A minibinder on the helical face of a penicillinase repressor

The surface that the binder covered on the Bombilactobacillus penicillinase repressor was mostly helical, with aromatic and aliphatic side chains along its middle and charged and polar groups at its borders. The binder, a chain of 64 residues, laid three helices against it.

Target sequence: MKRLTRRETDIMHVLWNATEALSARDIAQANPEISQNTIQSLIKKLLDENFIKVDGFKSTGTIYTRKFVPNISEQEYFFTTVSKKSFQKYLTAFITDNNNARELQDLKTKVNKRLKELQ

Starting binder sequence: NEEAEIARFLARTSRRMQQQQQQQQQQGEGEDAEAEAYLEALVEVIVPFFRDDPEFEREFFRRV

Here is the predicted structure of the unmutated complex.
């Protein structure tokens, strides 16, 4: 899978944090350091590479503006850029260096609860 | 640096979880709420991983 540039990542983070599909204007407003022309170019590239897809339209009278959602989750992308081994190492350090037994027990409980919910 | 990328990813996920807790009007703003949101972020990352790798799940629970 292609690794995203900094600006492409900035757009994806806006979409991953959103609770609804966003228009190009919404994305531009969330990334004010990026010009609107650049936003349009980045959206086209993200569409062509299947990182985002069109999910509805916003109508303001006779004008229809496309709205976008991520086609890949932040977790899915994260694991294409960070190895399983590196994540396991991080998690091991978190557990080993953690002096809070209550926090570790809470983590264990939350994981078990989540696993049961997916059954 | 992959460790830094992991930390940033979890921090972003944690902030999203903390905002969701605020909407539910739970006790939300403090050290305990931040720690809770961080644990929820770890859970969200770990659980899909366990579904595809039962041996990793087993090793995780051995250490905890």
């Amino acid at each position: 899978m292609k690794r995203l540039t900094r600006r492409e990542t900035d757009i994806m983070h806006v979409l991953w944090n959103a609770t609804e599909a966003l228009s190009a204007r919404d994305i531009a407003q969330a990334n004010p350091e990026i010009s609107q022309n650049t936003i349009q170019s980045l959206i086209k590239k993200l569409l062509d590479e299947n990182f985002i897809k069109v999910d509805g339209f916003k109508s303001t009278g006779t004008i229809y503006t496309r709205k976008f959602v991520p086609n890949i989750s932040e977790q899915e992308y994260f694991f294409t850029t960070v190895s399983k081994k590196s994540f396991q190492k991080y998690l091991t350090a978190f557990i080993t260096d953690n002096n809070n037994a209550r926090e570790l027990q809470d983590l264990k409980t939350k994981v078990n609860k989540r696993l049961k919910e997916l059954q | 640096n992959e460790e830094a990328e992991i930390a940033r990813f979890l921090a972003r996920t944690s902030r999203r979880m903390q905002q969701q807790q605020q909407q539910q009007q739970q006790q939300g703003e403090g050290e305990d709420a931040e720690a809770e949101a961080y644990l929820e972020a770890l859970v969200e990352v770990i659980v899909p991983f366990f579904r595809d790798d039962p041996e990793f799940e087993r090793e995780f629970f051995r250490r905890v």

All structures and outcomes described here were computed from predicted complexes, and none was measured. Each variant was compared with the parent, the best design up to that point. Mutated residues always belong to the binder, and the residues they contact belong to the target.

Given Arg12 to Tyr, the model expected greatly diminished binding. In the parent, this first-helix arginine lay against the target's His13 and formed a salt bridge with Glu74. Tyrosine cannot supply that charge, a plausible cause, although the variant had no reliable placement from which to read new contacts.

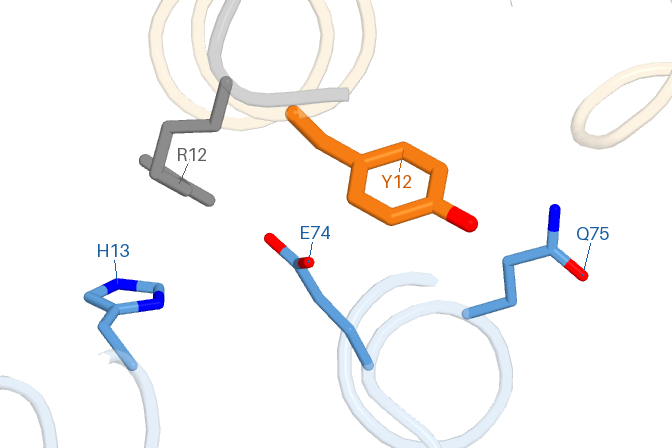
Arg12 to Tyr, overlaid on the parent's pose near His13, Glu74 and Gln75, with the old side chain gray, the new one orange and target residues blue. The close-ups each come from a single predicted structure, whose polar contacts are dashed; some don't hold up in repeat predictions, and the text doesn't count them.

With Ile6 to Gly, Phe49 to Tyr and Glu57 to Gln built in, the binder was predicted to be a far looser partner. Ile6 had nestled among the target's Phe78, Val82, Phe87 and Tyr90, and Phe49 against Phe79, Lys84 and Phe87, while Glu57 only grazed Leu115. Glycine removes a hydrophobic anchor and favors helices poorly, but the complex was too uncertain to single it out.

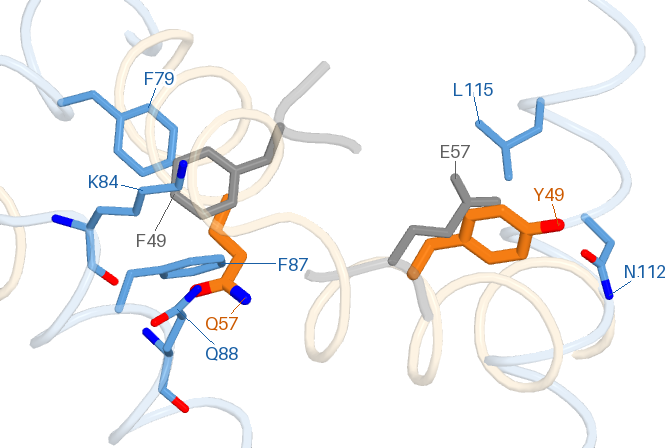
Phe49 to Tyr and Glu57 to Gln, overlaid on the parent's pose near the target's Phe79, Lys84, Phe87 and Leu115.

Introducing Glu2 to Tyr, Phe9 to Asn and Val45 to Trp sharply lowered predicted binding. Glu2 had hydrogen-bonded to the target's Ser86, Phe9 had covered Glu74, Gln75 and Phe78, and Val45 had fitted against Phe79 and Phe87. No dependable pose emerged; lost aromatic packing and crowding by tryptophan were both possible causes.

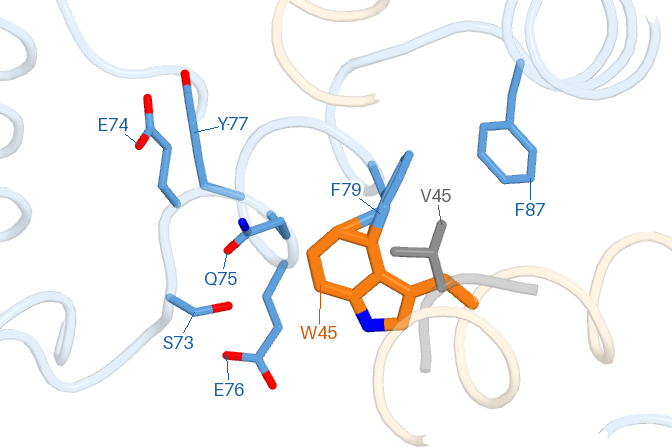
Val45 to Trp, with the target's Gln75, Phe79 and Phe87 among the surrounding residues.

The variant combining Phe9 to Asp, Leu42 to Trp and Val47 to Leu was modelled as a much looser binder than the parent. On the second helix, Leu42 had met the target's Phe94 and Leu107, and Val47 its Arg114 and Leu115. The model could not settle on an arrangement. Both aliphatic residues had grown, and the aspartate may have brought a like charge near the target's Glu74.

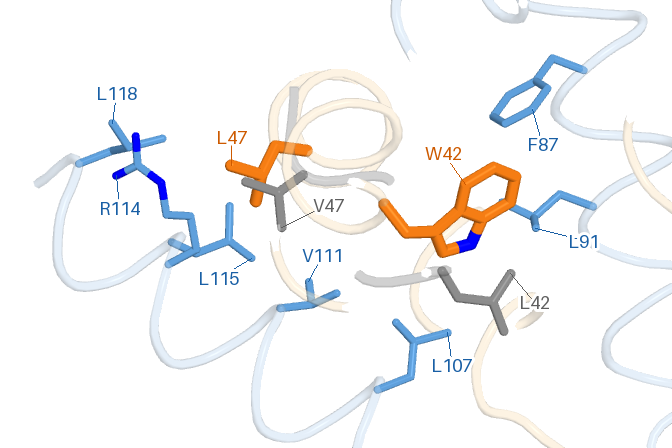
Leu42 to Trp and Val47 to Leu near the target's Phe87, Leu107, Arg114 and Leu115.

The predicted grip of the variant with Ala35 to Arg, Val43 to Trp and Phe61 to Trp loosened greatly. Ala35 had lacked a steady partner, whereas Val43 had rested on the target's Lys110, Val111 and Arg114, and Phe61 on Lys108, Val111 and Asn112. Two indole rings along this one target helix may have been too bulky, though no trustworthy structure showed it.

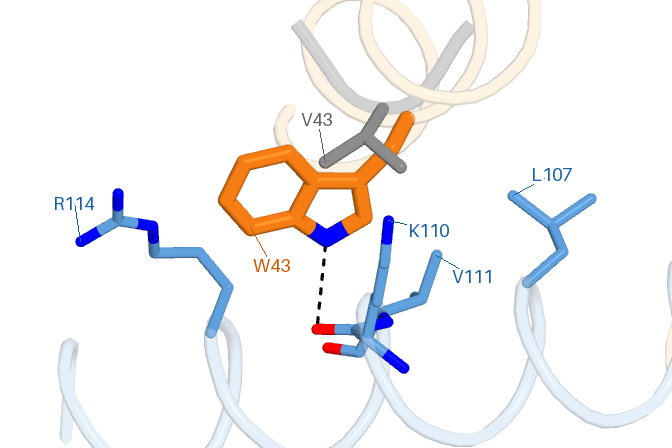
Val43 to Trp beside the target's Leu107, Lys110, Val111 and Arg114.

For Val45 to Asn alone, the model expected diminished binding. Valine had touched both Phe79 and Phe87 of the target, and asparagine kept only Phe79. Contacts also shifted along the binder's first helix, where Arg16 lost its salt bridge to the target's Glu74. An amide was probably a poor match for aromatic rings that could not satisfy its hydrogen bonds.

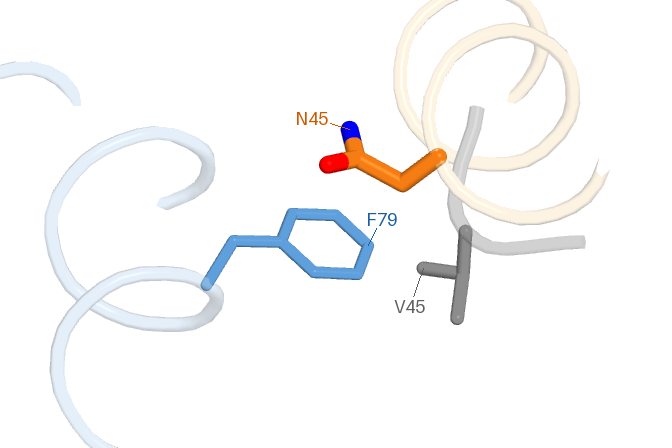
Val45 to Asn beside the target's Phe79, with the parent overlaid on the variant's pose.

With Glu5 to His, Leu10 to Tyr and Val43 to Trp, the target was predicted to find a far looser partner. Glu5 had only brushed the region around the target's Phe78 and Val82, and Leu10 had leaned on Tyr90. The binding arrangement was again unresolved. A second poor result with Trp43 suggested limited room there, although that mutation was never tested alone.

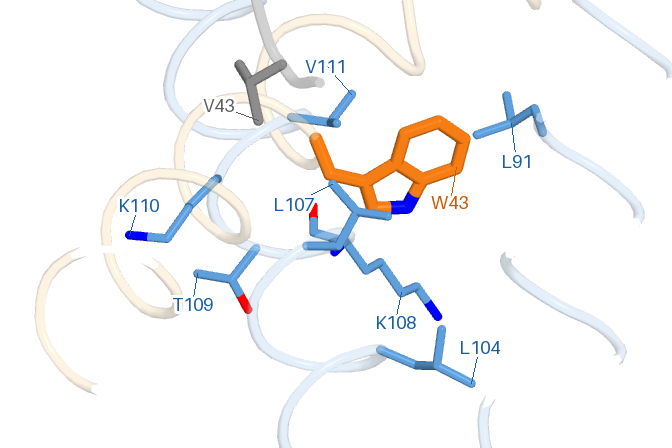
Val43 to Trp, overlaid on the parent's pose near the target's Leu107, Lys110 and Val111.

Introducing Glu40 to Asp raised predicted binding. Glutamate had both lain against the target's Lys110 and paired with its charge; the shorter aspartate kept just the salt bridge. Elsewhere, the binder's Ile6 gained contact with Ser86 and its Val64 lost Leu104. A less flexible side chain may have made the ion pair cheaper to form, but the contacts offered no clear explanation. This variant became the parent.

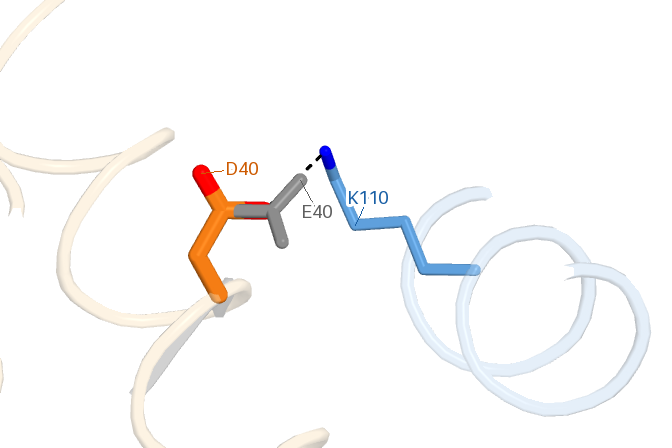
Glu40 to Asp beside the target's Lys110.

The Arg12 to Lys variant was computed to bind much more loosely than its parent. Lysine preserved the salt bridge to the target's Glu74, but traded packing on His13 for a hydrogen bond to Asn17. The binder's Arg16, one turn along, lost its own bonds to Asn17 and Glu74. Charge alone was evidently insufficient: the flat guanidinium group, absent from both lysine and tyrosine, seemed to suit this polar cluster.

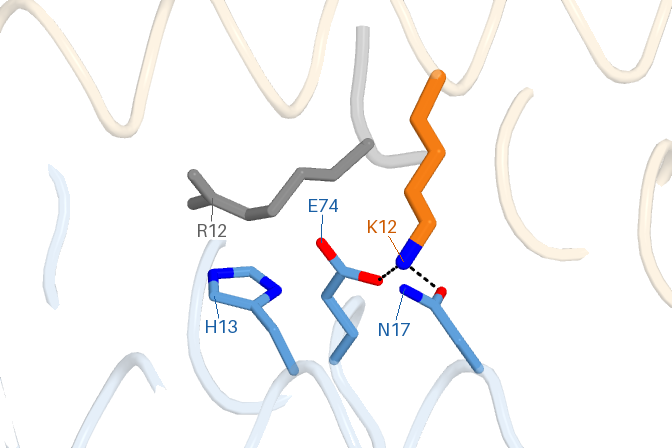
Arg12 to Lys among the target's His13, Asn17 and Glu74.

With Phe9 to Pro, Leu39 to Met and Val64 to Ala, the modelled grip loosened markedly. Proline retained only Phe78 of the phenylalanine's partners and may have distorted the first helix, where Glu2 lost its hold on the target's Val82 and Ser86. Met39 exchanged Glu103 for Asp106, and Ala64 no longer reached Ile95 or Lys108. Both ends of the binder thus gave up packing.

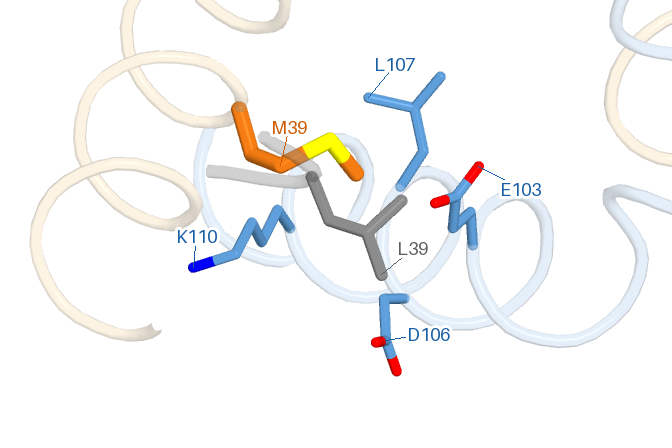
Leu39 to Met near the target's Glu103, Asp106, Leu107 and Lys110.

Given Glu5 to Arg, Phe9 to Leu and Glu57 to Asp, the model expected far weaker binding. Glu5 had rested on the target's Val82, and Glu57 had scarcely reached Leu115. Leucine kept position 9 hydrophobic but lacked the ring that had spanned Glu74, Gln75 and Phe78. That loss might have mattered, as might the charge reversal; no credible pose distinguished them.

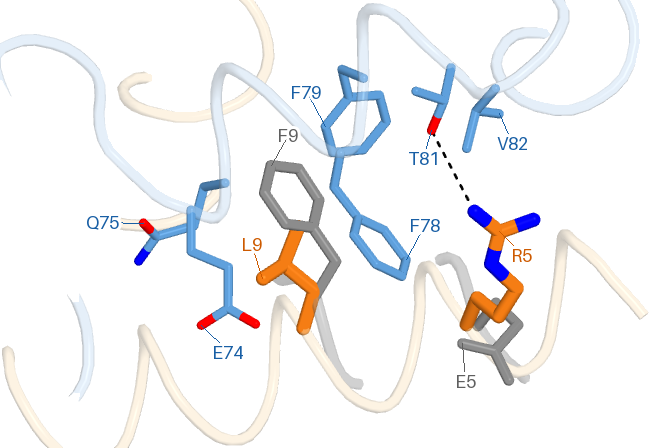
Phe9 to Leu and Glu5 to Arg near the target's Glu74, Gln75, Phe78 and Val82.

Engineering in Ala35 to Arg, Tyr38 to Phe and Val43 to Ala gave the target a tighter predicted partner. Arg35 formed a salt bridge with the target's Glu103, where alanine had made no lasting contact. Phe38 gave up a hydrogen bond to Tyr90 but stayed on Phe94, and Ala43 kept Lys110 and Val111 while releasing Arg114. The binder's Leu42 now reached Phe87, and its Phe9 reached Phe79. Smaller side chains may have let the second helix settle closer, though the credit could not be divided. All three mutations were carried forward.

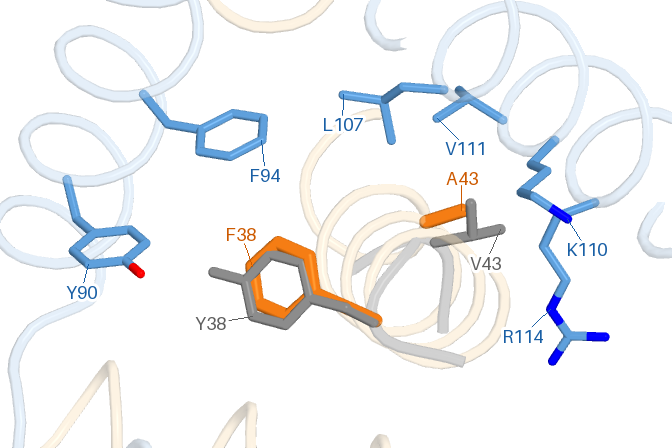
Val43 to Ala and Tyr38 to Phe near the target's Tyr90, Phe94, Lys110 and Val111.

Introducing Phe49 to Tyr by itself lowered predicted binding. The ring still lay against the target's Phe79, Lys84 and Phe87, although the binder's Phe9 lost contact with Phe79. The added hydroxyl found no hydrogen-bond partner on the target, so it probably carried a desolvation cost without return.

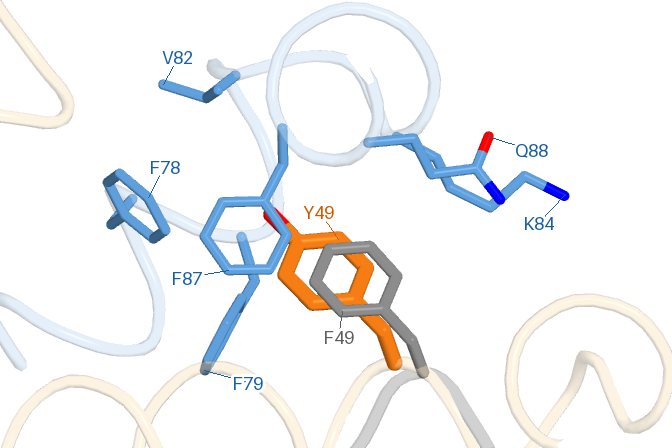
Phe49 to Tyr among target residues including Phe79, Lys84 and Phe87.

The variant bearing Gln19 to Arg, Asp32 to Glu and Arg63 to Gln was modelled as a tighter binder than the parent. Arg19 hydrogen-bonded to the target's Asn17, where glutamine had made no steady contact. Gln63 settled on Ile95, which arginine had only skimmed, and position 32 remained without a consistent partner. The binder's Glu5 also gained Phe78. The gain plausibly came from these edges of the interface, and the three mutations passed together into the new parent.

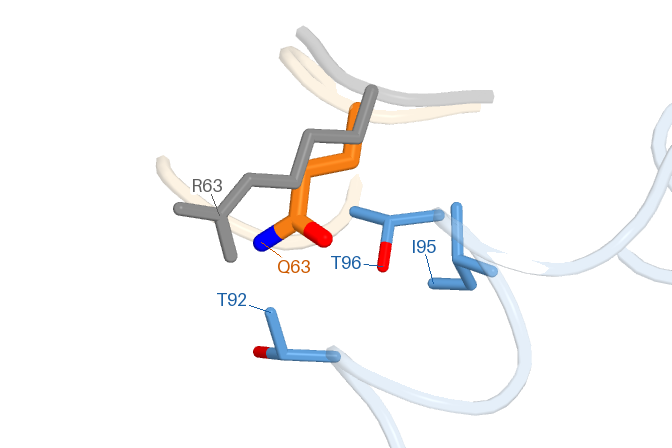
Arg63 to Gln beside the target's Thr92, Ile95 and Thr96.

The predicted grip of the Ile46 to Ala variant loosened. Isoleucine had bridged the target's Phe87, Leu91 and Val111 in the middle of the interface, whereas alanine reached only Phe87. The binder's Phe50 picked up Leu91, but apparently could not make up for the missing hydrophobic bulk.

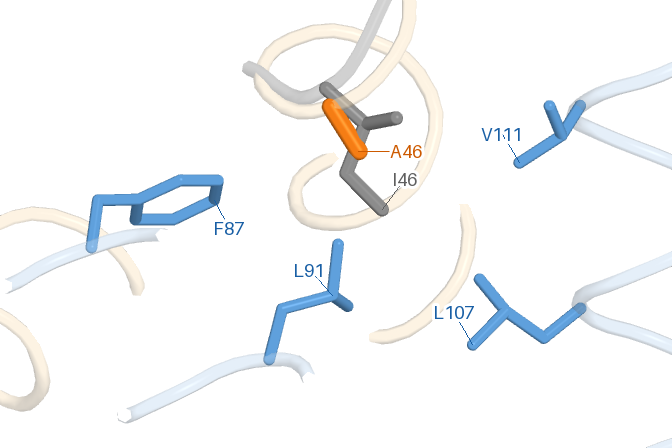
Ile46 to Ala among the target's Phe87, Leu91, Leu107 and Val111.

For Phe9 to Ile, Phe38 to Met and Leu39 to Tyr, the model expected greatly diminished binding. Ile9 lost the target's Gln75 and Phe79, and Met38 lost Phe94. Tyr39 reached further than leucine had, adding Phe94 and Leu107 and hydrogen-bonding to Asn98 and Glu103. These additions seemingly failed to offset the removal of two phenylalanines, though Tyr39 could not be judged separately.

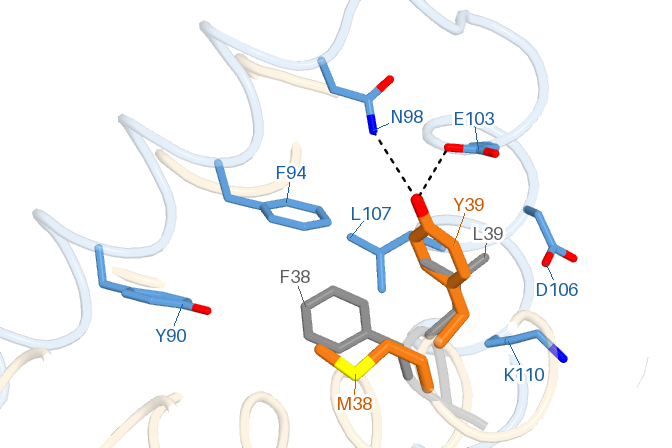
Leu39 to Tyr and Phe38 to Met near the target's Phe94, Asn98, Glu103 and Leu107.

With Glu36 to Gln, Leu42 to Pro and Asp53 to Asn in place, the binder was a far looser predicted partner. Glu36 had paired with the target's Lys110, despite lying near the like-charged Asp106, and Asp53 had hydrogen-bonded to Gln88. Leu42 had sat among Phe87, Leu91, Phe94 and Leu107. Proline in mid-helix was the likeliest disruption, but the complex could not be modelled with confidence.

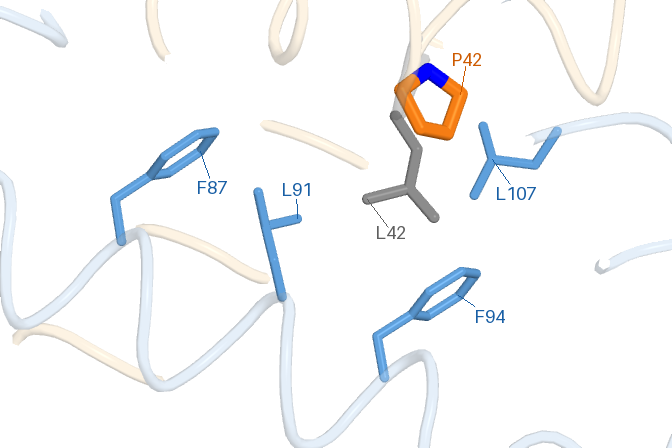
Leu42 to Pro among the target's Phe87, Leu91, Phe94 and Leu107.

Introducing Glu2 to Gln left predicted binding essentially intact. Glutamine kept the packing on the target's Val82 and Ser86 and the hydrogen bond to Ser86, and added bonds to the backbone of Thr81 and Ser83. The site appeared to accept a polar group with or without charge. The parent was retained.

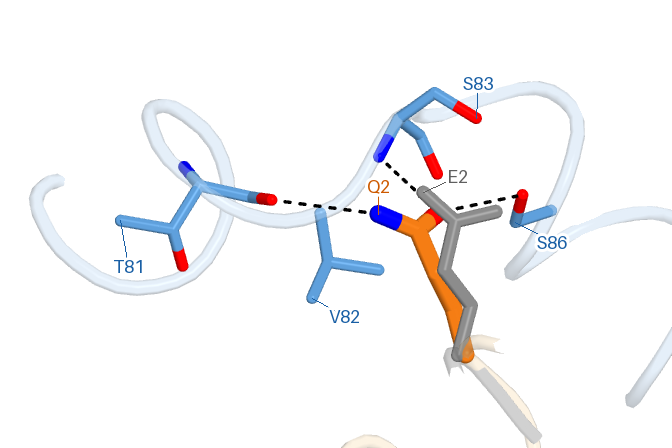
Glu2 to Gln near the target's Thr81, Val82, Ser83 and Ser86.

The Glu3 to Pro variant was computed to bind about as tightly as the parent, and did not replace it. Both residues made only glancing contact with the target's Tyr90. Proline is often tolerated in the opening turn of a helix, where its missing amide hydrogen costs little.

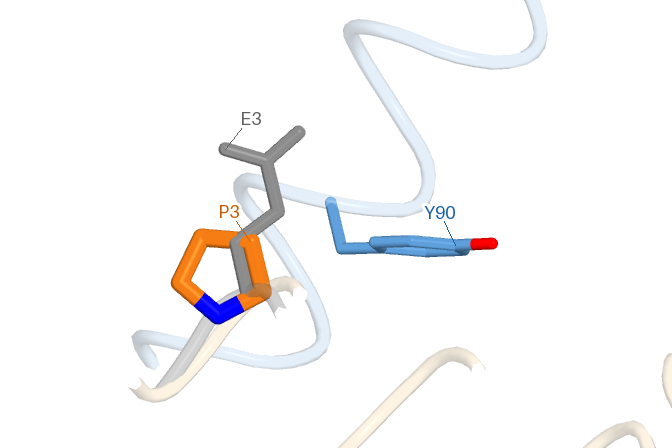
Glu3 to Pro near the target's Tyr90.

The best design therefore carried Gln19 to Arg, Asp32 to Glu, Ala35 to Arg, Tyr38 to Phe, Glu40 to Asp, Val43 to Ala and Arg63 to Gln. It was predicted to bind far better than the starting design, with a confidently modelled interface in which Arg35 now paired with the target's Asp106.

Final binder sequence: NEEAEIARFLARTSRRMQRQQQQQQQQGEGEEAEREAFLDALAEVIVPFFRDDPEFEREFFRQV

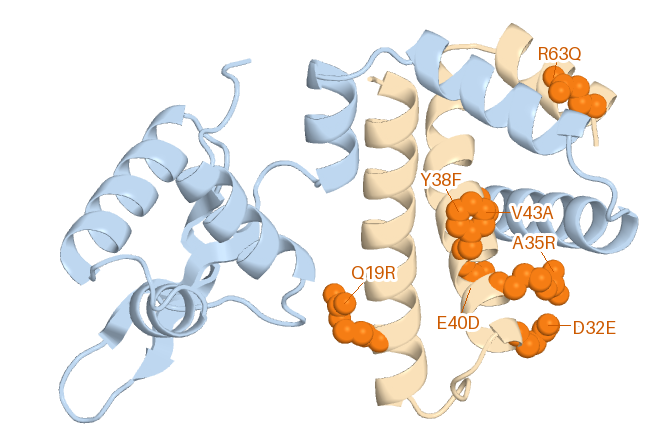
The whole final complex, with the target pale blue, the binder pale orange and side chains that differ from the start as orange spheres.

The predictions favored a hydrophobic center, with the binder's Ile6, Leu42, Val45, Ile46, Phe49 and Phe60 covering the target's surface from Phe78 through Phe87 and Leu91 to Val111. Single mutations supported a nonpolar residue at 45, aliphatic bulk at 46 and a ring without a hydroxyl at 49. Combined mutations suggested, less firmly, keeping phenylalanine at 9 and 38 and a small side chain at 43.

At the rim, the predictions favored arginine at binder position 12, backed by Arg16 and Arg19, facing the target's His13, Asn17 and Glu74. They also favored aspartate at 40 opposite Lys110 and, as part of a group, arginine at 35 near Glu103 and Asp106. Positions 2 and 3 allowed some freedom. The changes to avoid were polar groups or cavities in the center, replacement of Arg12 even by lysine and, on the evidence of combined mutations, tryptophan at closely packed sites or proline deep within a helix.